The target was a GIY-YIG nuclease family protein from Rhodobacterales.

Target sequence: MIDKRTARAAYKEAPDRWVIYAARTGGQCWVGATPNLHAAENRLTFQLKMKSCTVPGMQTAHDGNLTVEALEELDATLGPLARQDAVKSLRAAWAERLGATAMTR

Starting nanobody, numbered sequentially along the chain: QVQLQESGGGSVQAGGSLRLSCVASGSLSNVVFLDWYRQAPGKQRELVAGITRIDITTYGDFVKGRFTISRDNAKNTVYLQMDSLKPEDTAVYYCAATELTRSFEIERYWGHGTQVTVSS

Folding the sequences together gives this model.
């Protein structure tokens, strides 16, 4: 049986793994970026359940199902400013590729 | 900067098959997408097939299951298997790479193209 405190600590201390991800619901797709895919999925799931999601068009499209998948990991050696630039470019490129909306968050 | 070289084009009768290859040289570490495009005379280039670093594939609507993109990372090569070819598939086929540059901009690089001619 996994120690809950140990699992939580390991989760919080894991290195940032910035990813570009796709979120899908209602036959539509959004592309975002996050240092923690699990946390992003949980946040979107909660916001959609509470009818409080501010991602443009996502609440209206929501059909009760949400899928979230990683598309790409960013270079872990990037500093914060370089990472911000890379995220902006990769998020836009993936959104165009998938016919998706780029998320600003 | 990545460099791309296509091969495998040629002439074939309708219903036939061709396999295109695109060999990449240089660093692929910043390449996000590898694609095949085609351009017939008087027309704009159009996406035929694409593959991403995580093997997500995309096909143009006109492909209708006749073409398959794949890659062999050990050989830095992307393939386009083209089956059930039609005269409408006659075009120059280009390999393209989409790269995140050192200045964190998205740029696309093109091969020189290989001619595919399908006769009826």
């Amino acid at each position: 049986m996994i120690d809950k405190r140990t699992a939580r600590a390991a989760y919080k201390e894991a290195p940032d793994r910035w990813v570009i991800y796709a979120a899908r619901t209602g036959g539509q797709c959004w592309v975002g970026a996050t240092p923690n895919l699990h946390a992003a999925e949980n946040r979107l799931t909660f916001q959609l359940k509470m009818k409080s999601c501010t991602v443009p068009g996502m609440q209206t499209a929501h059909d009760g199902n949400l899928t979230v998948e990683a598309l790409e990991e960013l270079d872990a050696t990037l500093g914060p400013l370089a990472r911000q630039d890379a995220v902006k470019s990769l998020r836009a490129a993936w959104a165009e590729r998938l016919g998706a909306t780029a998320m600003t968050r | 900067q990545v460099q791309l070289q296509e091969s495998g084009g040629g002439s074939v009768q309708a219903g036939g098959s061709l396999r295109l290859s695109c060999v990449a040289s240089g660093s692929l570490s910043n390449v996000v997408f590898l694609d095949w495009y085609r351009q017939a005379p008087g027309k704009q280039r159009e996406l035929v097939a694409g593959i991403t670093r995580i093997d997500i594939t995309t096909y143009g609507d006109f492909v209708k299951g006749r073409f398959t993109i794949s890659r062999d990372n050990a050989k830095n090569t992307v393939y386009l298997q083209m089956d059930s070819l039609k005269p409408e598939d006659t075009a120059v086929y280009y390999c393209a790479a989409t790269e995140l540059t050192r200045s964190f901009e998205i740029e696309r690089y093109w091969g020189h193209g290989t001619q595919v001619t399908v006769s009826s």

All structures and binding outcomes here were computed predictions, and none came from an assay.

Grafting Leu34 to Gln and Leu100 to Tyr onto the starting nanobody greatly loosened its predicted grip on the target. Leu100, in CDR3, had rested against target Leu90, while Leu34, in CDR1, had made no lasting contact. The candidate could not be placed reliably on the target, so neither mutation could be singled out. The starting design remained the running best.

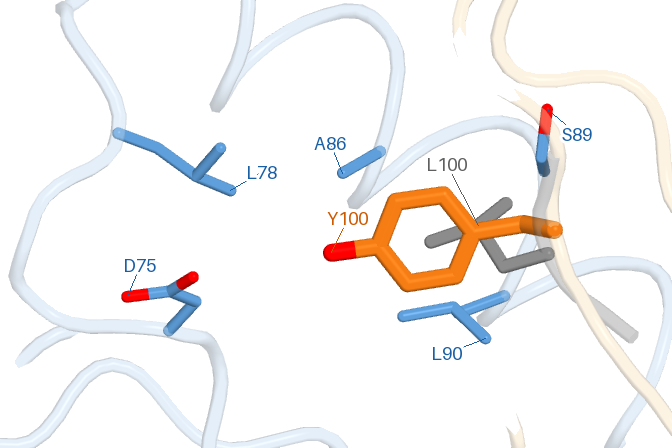
Binder Leu100 to Tyr near target Ala86, Ser89 and Leu90, with the old side chain gray, the new one orange and target residues blue. Throughout, dashed lines are the polar contacts of just the one model drawn; the text follows the consensus of the predictions, so the two can differ.

The binder with Leu100 to Val and Ile106 to Phe was a much weaker predicted hit than the running best. Both original CDR3 residues had lain along a target helix, Leu100 against its Leu90 and Ile106 against its Ser89 and Ala93. No dependable binding mode emerged. Since both replacements were still hydrophobic, size and shape may have mattered here too.

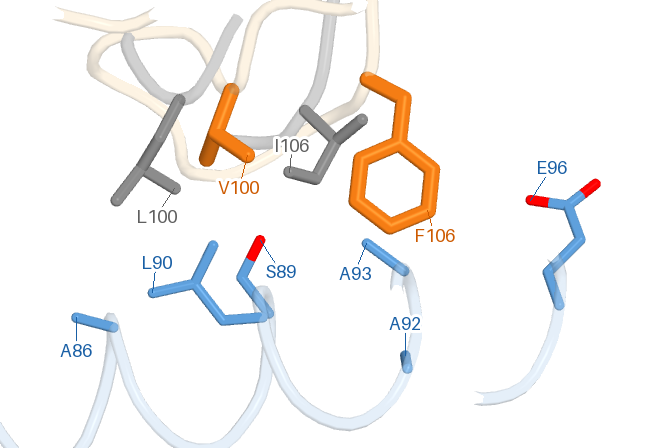
Binder Leu100 to Val and Ile106 to Phe near target Ser89, Leu90 and Ala93.

The outcome of Asp35 to Leu and Leu100 to Phe for modelled engagement was a large loss. Asp35, in CDR1, had formed a salt bridge with target Arg97, which an uncharged leucine could not supply. The other mutation put a bulky ring where leucine had met target Leu90. Either could have explained why the complex became uncertain.

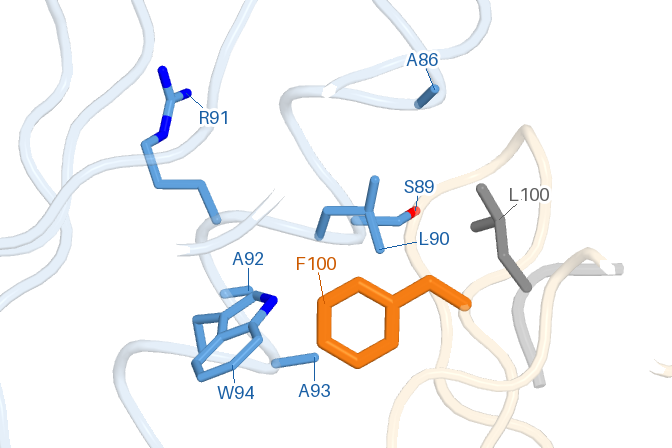
Binder Leu100 to Phe, laid onto the earlier design's pose, near target Ala86, Leu90 and Trp94.

The variant with Phe33 to Met and Arg53 to Asn was predicted to bind far less strongly. Phe33, in CDR1, had nestled against target Ala93, Trp94 and Arg97, and Arg53, in CDR2, had paired with the negative charge of target Glu72. With the ring and the positive charge removed together, no convincing complex was found.

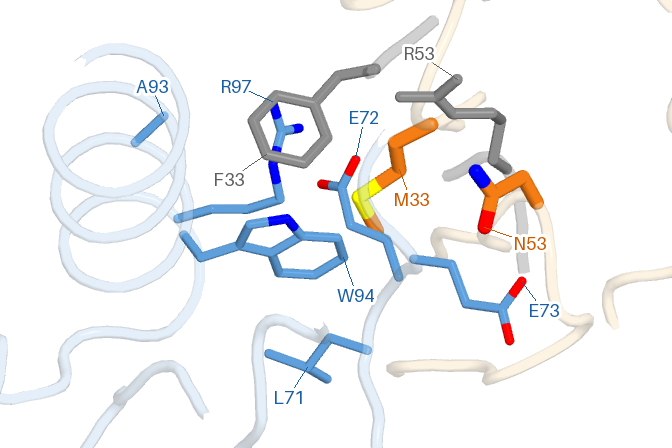
Binder Phe33 to Met and Arg53 to Asn near target Glu72, Ala93, Trp94 and Arg97.

Once Val32 to Gly and Leu100 to Ser were in the sequence, computed affinity was much lower. Val32, in CDR1, and Leu100 had both covered target Leu90. Glycine and serine offered little nonpolar surface to bury that leucine, a plausible reason why the candidate had no trustworthy position on the target.

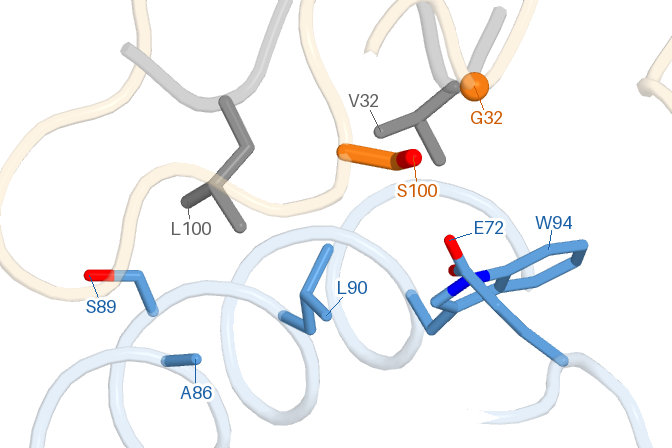
Binder Val32 to Gly and Leu100 to Ser, laid onto the earlier design's pose, near target Glu72, Leu90 and Trp94.

Grafting Phe33 to Trp and Gly50 to Leu onto the running best loosened its predicted grip. Trp33 kept the contacts with target Ala93, Trp94 and Arg97 and also reached target Glu72 and Leu90. In CDR2, Gly50 had only grazed target Arg97, whereas Leu50 pressed against it and target Trp94. Binder Ile54 also met target Glu72. However, binder Arg108 now lay close to target Arg97, and repulsion between these positive charges may have outweighed the added packing.

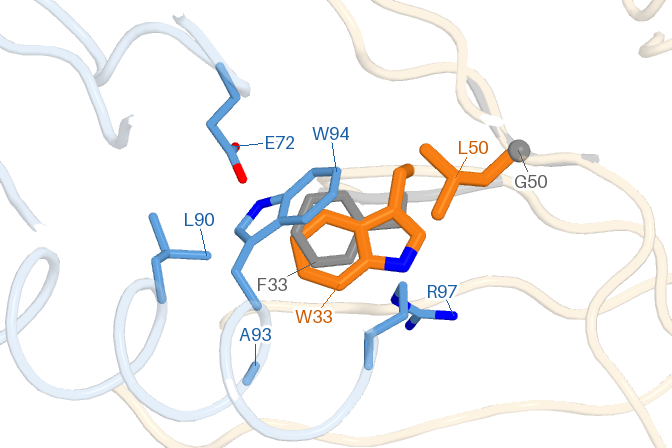
Binder Phe33 to Trp and Gly50 to Leu near target Leu90, Trp94 and Arg97, with the old binder laid onto the new pose.

The binder with Asp55 to Gly and Ile106 to Pro was modelled as a far weaker hit. Asp55, in CDR2, had made no consistent contact, while Ile106 had leaned on target Ser89 and Ala93. Proline restricts the backbone and might have distorted CDR3, but the candidate gave no reliable structure in which to check this.

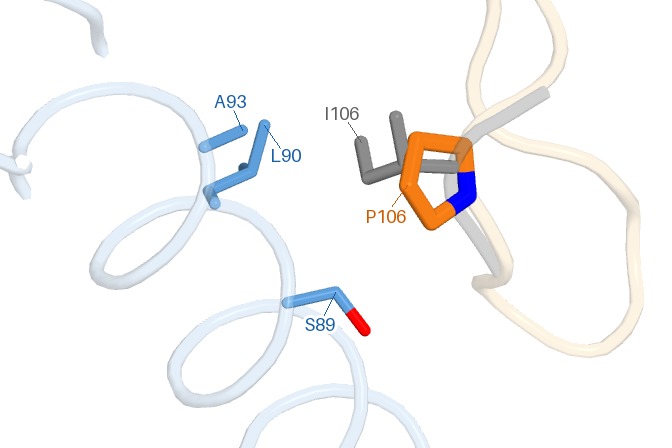
Binder Ile106 to Pro near target Ser89, Leu90 and Ala93.

The outcome of Phe104 to Asp and Ile106 to Gln was a steep loss of predicted engagement. Phe104, in CDR3, had lain across target Leu78, Ala82, Asp85 and Ala86, with a backbone hydrogen bond to target Ser89. Ile106 had continued that packing along the helix. The candidate lacked a credible bound arrangement, perhaps because both side chains became polar and one brought a negative charge toward target Asp85.

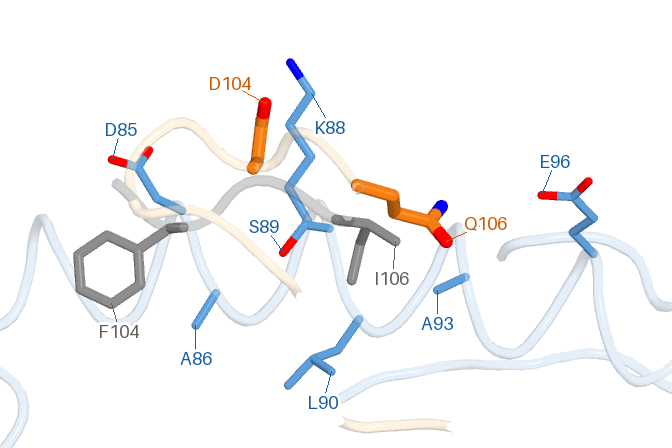
Binder Phe104 to Asp and Ile106 to Gln near target Asp85, Ala86, Ser89 and Ala93.

The variant with Phe104 to Tyr and Arg108 to Thr was predicted to bind more strongly, and it became the running best. Tyr104 touched the same target residues as phenylalanine and kept the backbone hydrogen bond. Neither arginine nor threonine at CDR3 position 108 held a steady contact, so the contacts did not explain the gain. Removing a positive charge that could approach target Arg97 was one possible cause.

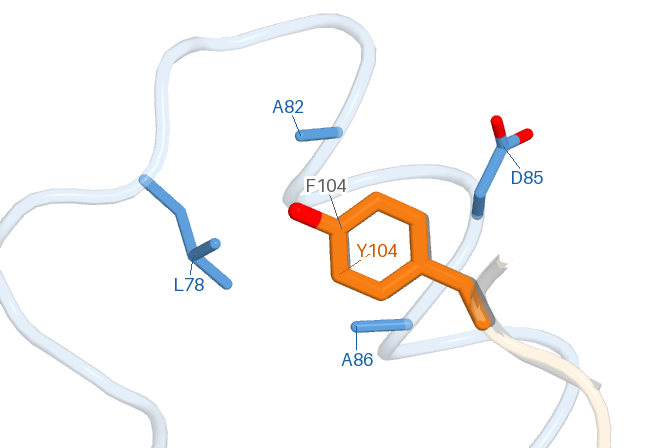
Binder Phe104 to Tyr near target Leu78, Ala82, Asp85 and Ala86.

Once Thr52 to Gly and Ile54 to Leu were in the sequence, predicted affinity was higher, and both CDR2 mutations were carried forward. Thr52 had packed against target Trp94, which Gly52 only brushed. Ile54 had touched target Leu71 alone, but Leu54 spread along the target strand over Ala70, Leu71, Glu72 and Glu73. Binder Ile56 gained packing against target Glu69 and Leu71, and framework Leu47 reached target Arg97. Meanwhile, binder Val32 lost a contact with target Trp94, and binder Leu100 lost one with target Ala86. Glycine may have let the loop settle so that leucine could follow the strand, though the two effects were not separated.

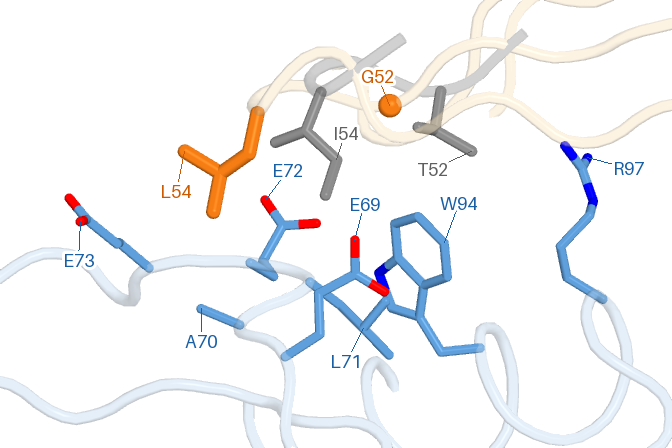
Binder Thr52 to Gly and Ile54 to Leu near target Glu69 through Glu73, Trp94 and Arg97.

Grafting Tyr104 to Phe and Glu105 to Gly onto the new running best left its predicted grip about the same, and neither was kept. Phe104 reproduced the contacts of tyrosine, and binder position 105 only skimmed target Ser89 with either residue. This suggested that the tyrosine hydroxyl and the glutamate side chain contributed little.

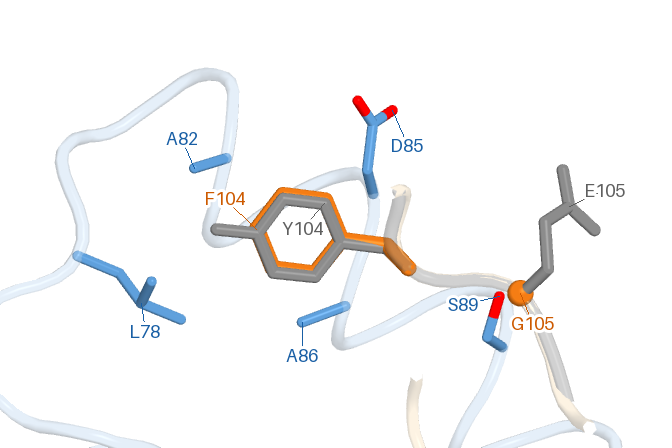
Binder Tyr104 to Phe and Glu105 to Gly near target Leu78, Asp85 and Ser89.

The binder with Leu54 to Asn and Ile106 to Phe was a weaker predicted hit than the running best. Asn54 traded broad packing along the strand for a hydrogen bond to the backbone of target Ala70. Phe106 retained target Ser89 and Ala93 and added target Leu90, but binder Leu47 left target Arg97 and binder Tyr104 left target Leu78. The new interactions apparently did not repay the lost packing.

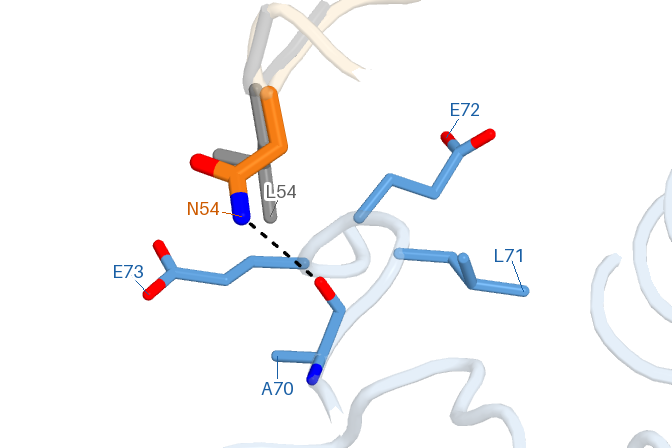
Binder Leu54 to Asn near target Ala70, Leu71, Glu72 and Glu73.

The outcome of Arg53 to His and Thr58 to Ala for computed engagement was essentially no change, so the running best stood. His53 gave up the salt bridge with target Glu72 and scarcely reached it, while Ala58, in CDR2, sat against target Arg97 as threonine had. Binder Thr98 gained a hydrogen bond to target Arg97, and binder Leu54 slipped off target Ala70. The salt bridge thus seemed dispensable, or at least replaceable.

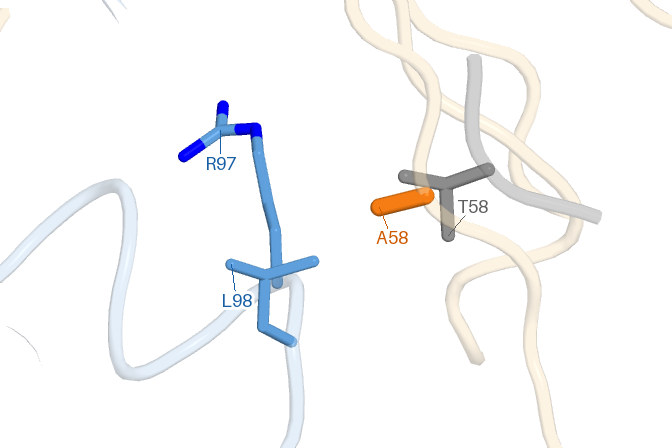
Binder Thr58 to Ala near target Arg97 and Leu98.

The variant with Asp35 to Tyr and Ile56 to Asn was predicted to bind much less strongly. It removed the charged partner of target Arg97 and put a polar amide where Ile56 had packed against target Glu69, Leu71 and Trp94. Either loss could have mattered, and the candidate's placement was too uncertain to show any new contacts.

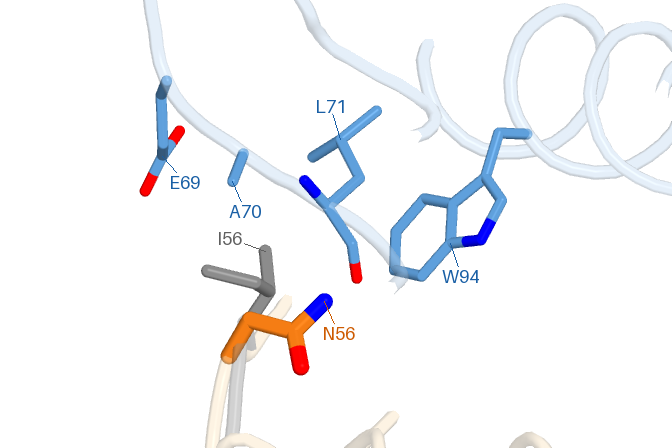
Binder Ile56 to Asn, laid onto the earlier design's pose, near target Glu69, Leu71 and Trp94.

Once Asp35 to Ile and Tyr104 to Glu were in the sequence, expected affinity was far lower. Isoleucine could not keep the salt bridge to target Arg97, and glutamate replaced a ring beside target Asp85 with a like charge. Both changes looked electrostatically unfavorable, and no well-defined complex resulted.

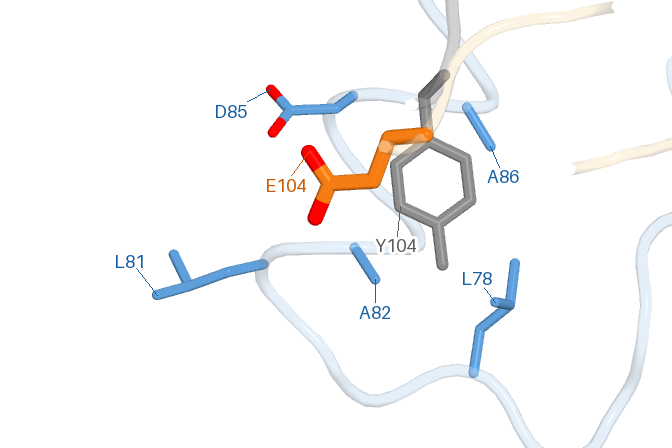
Binder Tyr104 to Glu near target Leu78, Ala82, Asp85 and Ala86.

Grafting Tyr104 to Gln and Glu105 to Thr onto the running best left its modelled grip roughly unchanged, and the pair was not adopted. Gln104 no longer reached target Leu78, but kept target Ala82, Asp85 and Ala86 and the backbone hydrogen bond to target Ser89. Thr105, like glutamate, hardly met that serine. An aromatic ring therefore appeared optional at binder position 104.

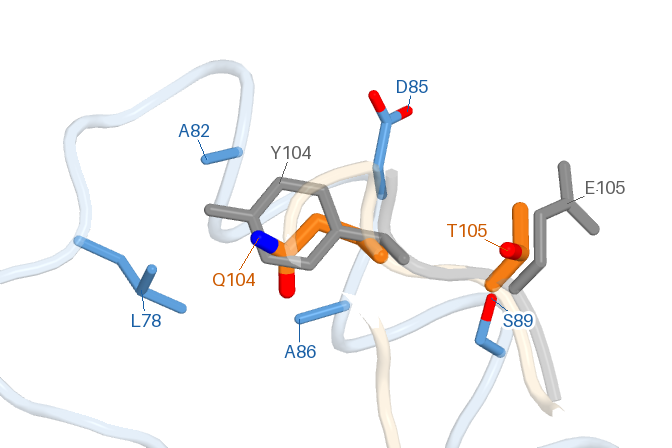
Binder Tyr104 to Gln and Glu105 to Thr near target Leu78, Asp85 and Ser89.

The binder with Phe33 to Ser and Tyr104 to Phe was a far weaker computed hit. It had no reliable binding mode from which to read contacts. Phenylalanine had already been tolerated at position 104, so the likelier cause was Ser33, too small and polar to replace a ring lying against target Ala93, Trp94 and Arg97.

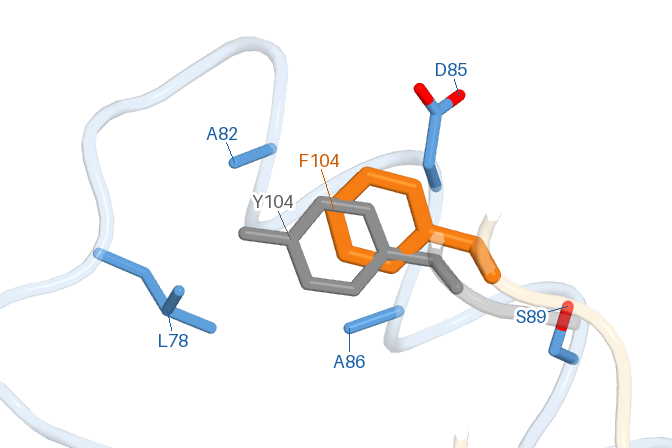
Binder Tyr104 to Phe near target Leu78, Ala82, Asp85 and Ser89.

The outcome of Phe33 to Met and Tyr104 to Arg for predicted engagement was a loss. Met33 still touched target Ala93, Trp94 and Arg97. Arg104 kept target Asp85, Ala86 and the backbone hydrogen bond, but lost target Leu78 and Ala82 and formed no salt bridge with the aspartate. Binder Val32 and Leu100 picked up target Glu72 and Ala86, respectively, while binder Leu47 parted from target Arg97. The flexible chains may have packed less snugly than the rings.

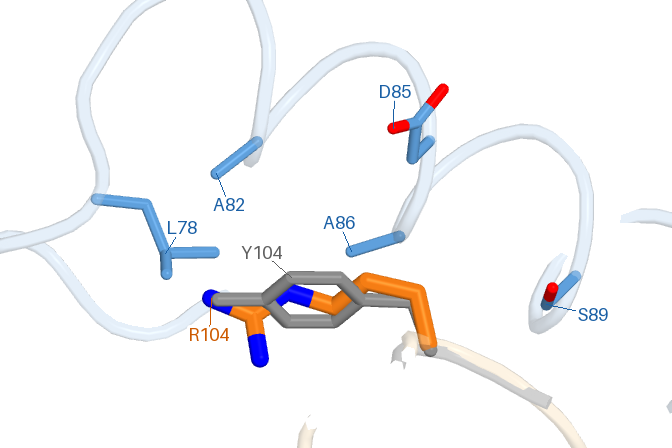
Binder Tyr104 to Arg near target Leu78, Ala82, Asp85 and Ala86.

The variant with Leu54 to Glu and Tyr104 to Phe was predicted to bind far less strongly. Phe104 preserved the contacts of tyrosine, whereas Glu54 lost the packing along the strand and merely grazed target Glu72. Binder Ile56 also lost target Glu69, and binder Thr58 lost target Arg97. Glu54 was the probable cause, since it brought a negative charge to a target strand already bearing Glu69, Glu72 and Glu73.

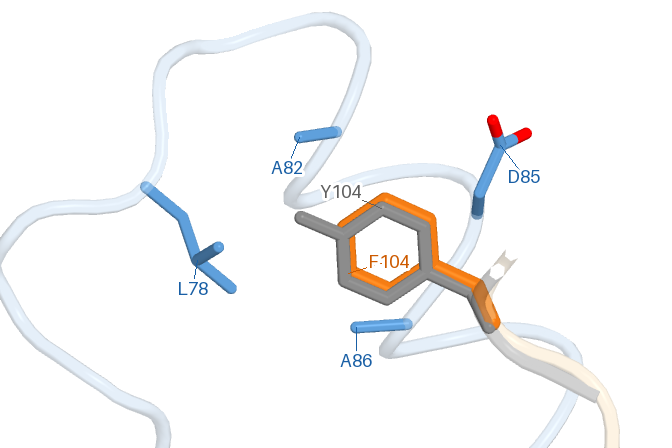
Binder Tyr104 to Phe near target Leu78, Ala82, Asp85 and Ala86.

The best design overall carried Thr52 to Gly, Ile54 to Leu, Phe104 to Tyr and Arg108 to Thr. It was predicted to bind far better than the starting nanobody, and its interface was modelled with confidence.

Final sequence: QVQLQESGGGSVQAGGSLRLSCVASGSLSNVVFLDWYRQAPGKQRELVAGIGRLDITTYGDFVKGRFTISRDNAKNTVYLQMDSLKPEDTAVYYCAATELTRSYEIETYWGHGTQVTVSS

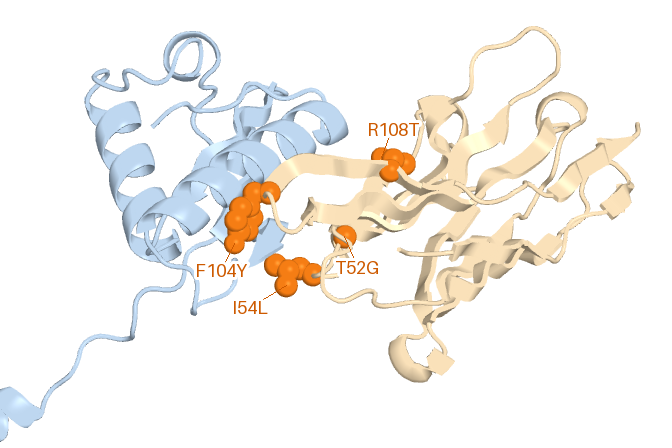
The whole final complex, with the target pale blue, the binder pale orange and the side chains that differ from the start as orange spheres.

On the target's helical surface, the predictions favored nonpolar packing beside a charge pair. Binder Phe33 lay against target Ala93, Trp94 and Arg97, while binder Asp35 paired with that arginine, flanked by binder Leu47 and Thr58. Aliphatic side chains covered the neighboring turns, with binder Val32 and Leu100 on target Leu90 and binder Ile106 on target Ser89 and Ala93. Every candidate that altered binder position 32, 33, 35, 100 or 106 fared worse, although mutations always came in pairs and individual roles remained inferences.

Along the target strand from Glu69 to Glu73, the predictions favored hydrophobic Leu54 and Ile56 in the binder, accompanied by Gly52. Binder position 104 did best with a sizeable neutral side chain over target Ala82, Asp85 and Ala86, and candidates with Tyr, Phe or Gln there could perform comparably. Binder positions 53, 58 and 105 tolerated the changes tried.

The predictions argued against acidic residues at binder positions 54 and 104, which faced target carboxylates, and more tentatively against a positive charge near target Arg97. They also disfavored losing binder Asp35 or replacing the main hydrophobic side chains with small or polar ones. Extra bulk at binder positions 33, 50 and 106 added contacts without improving predicted binding, so fit and compatible charge appeared to matter more than size.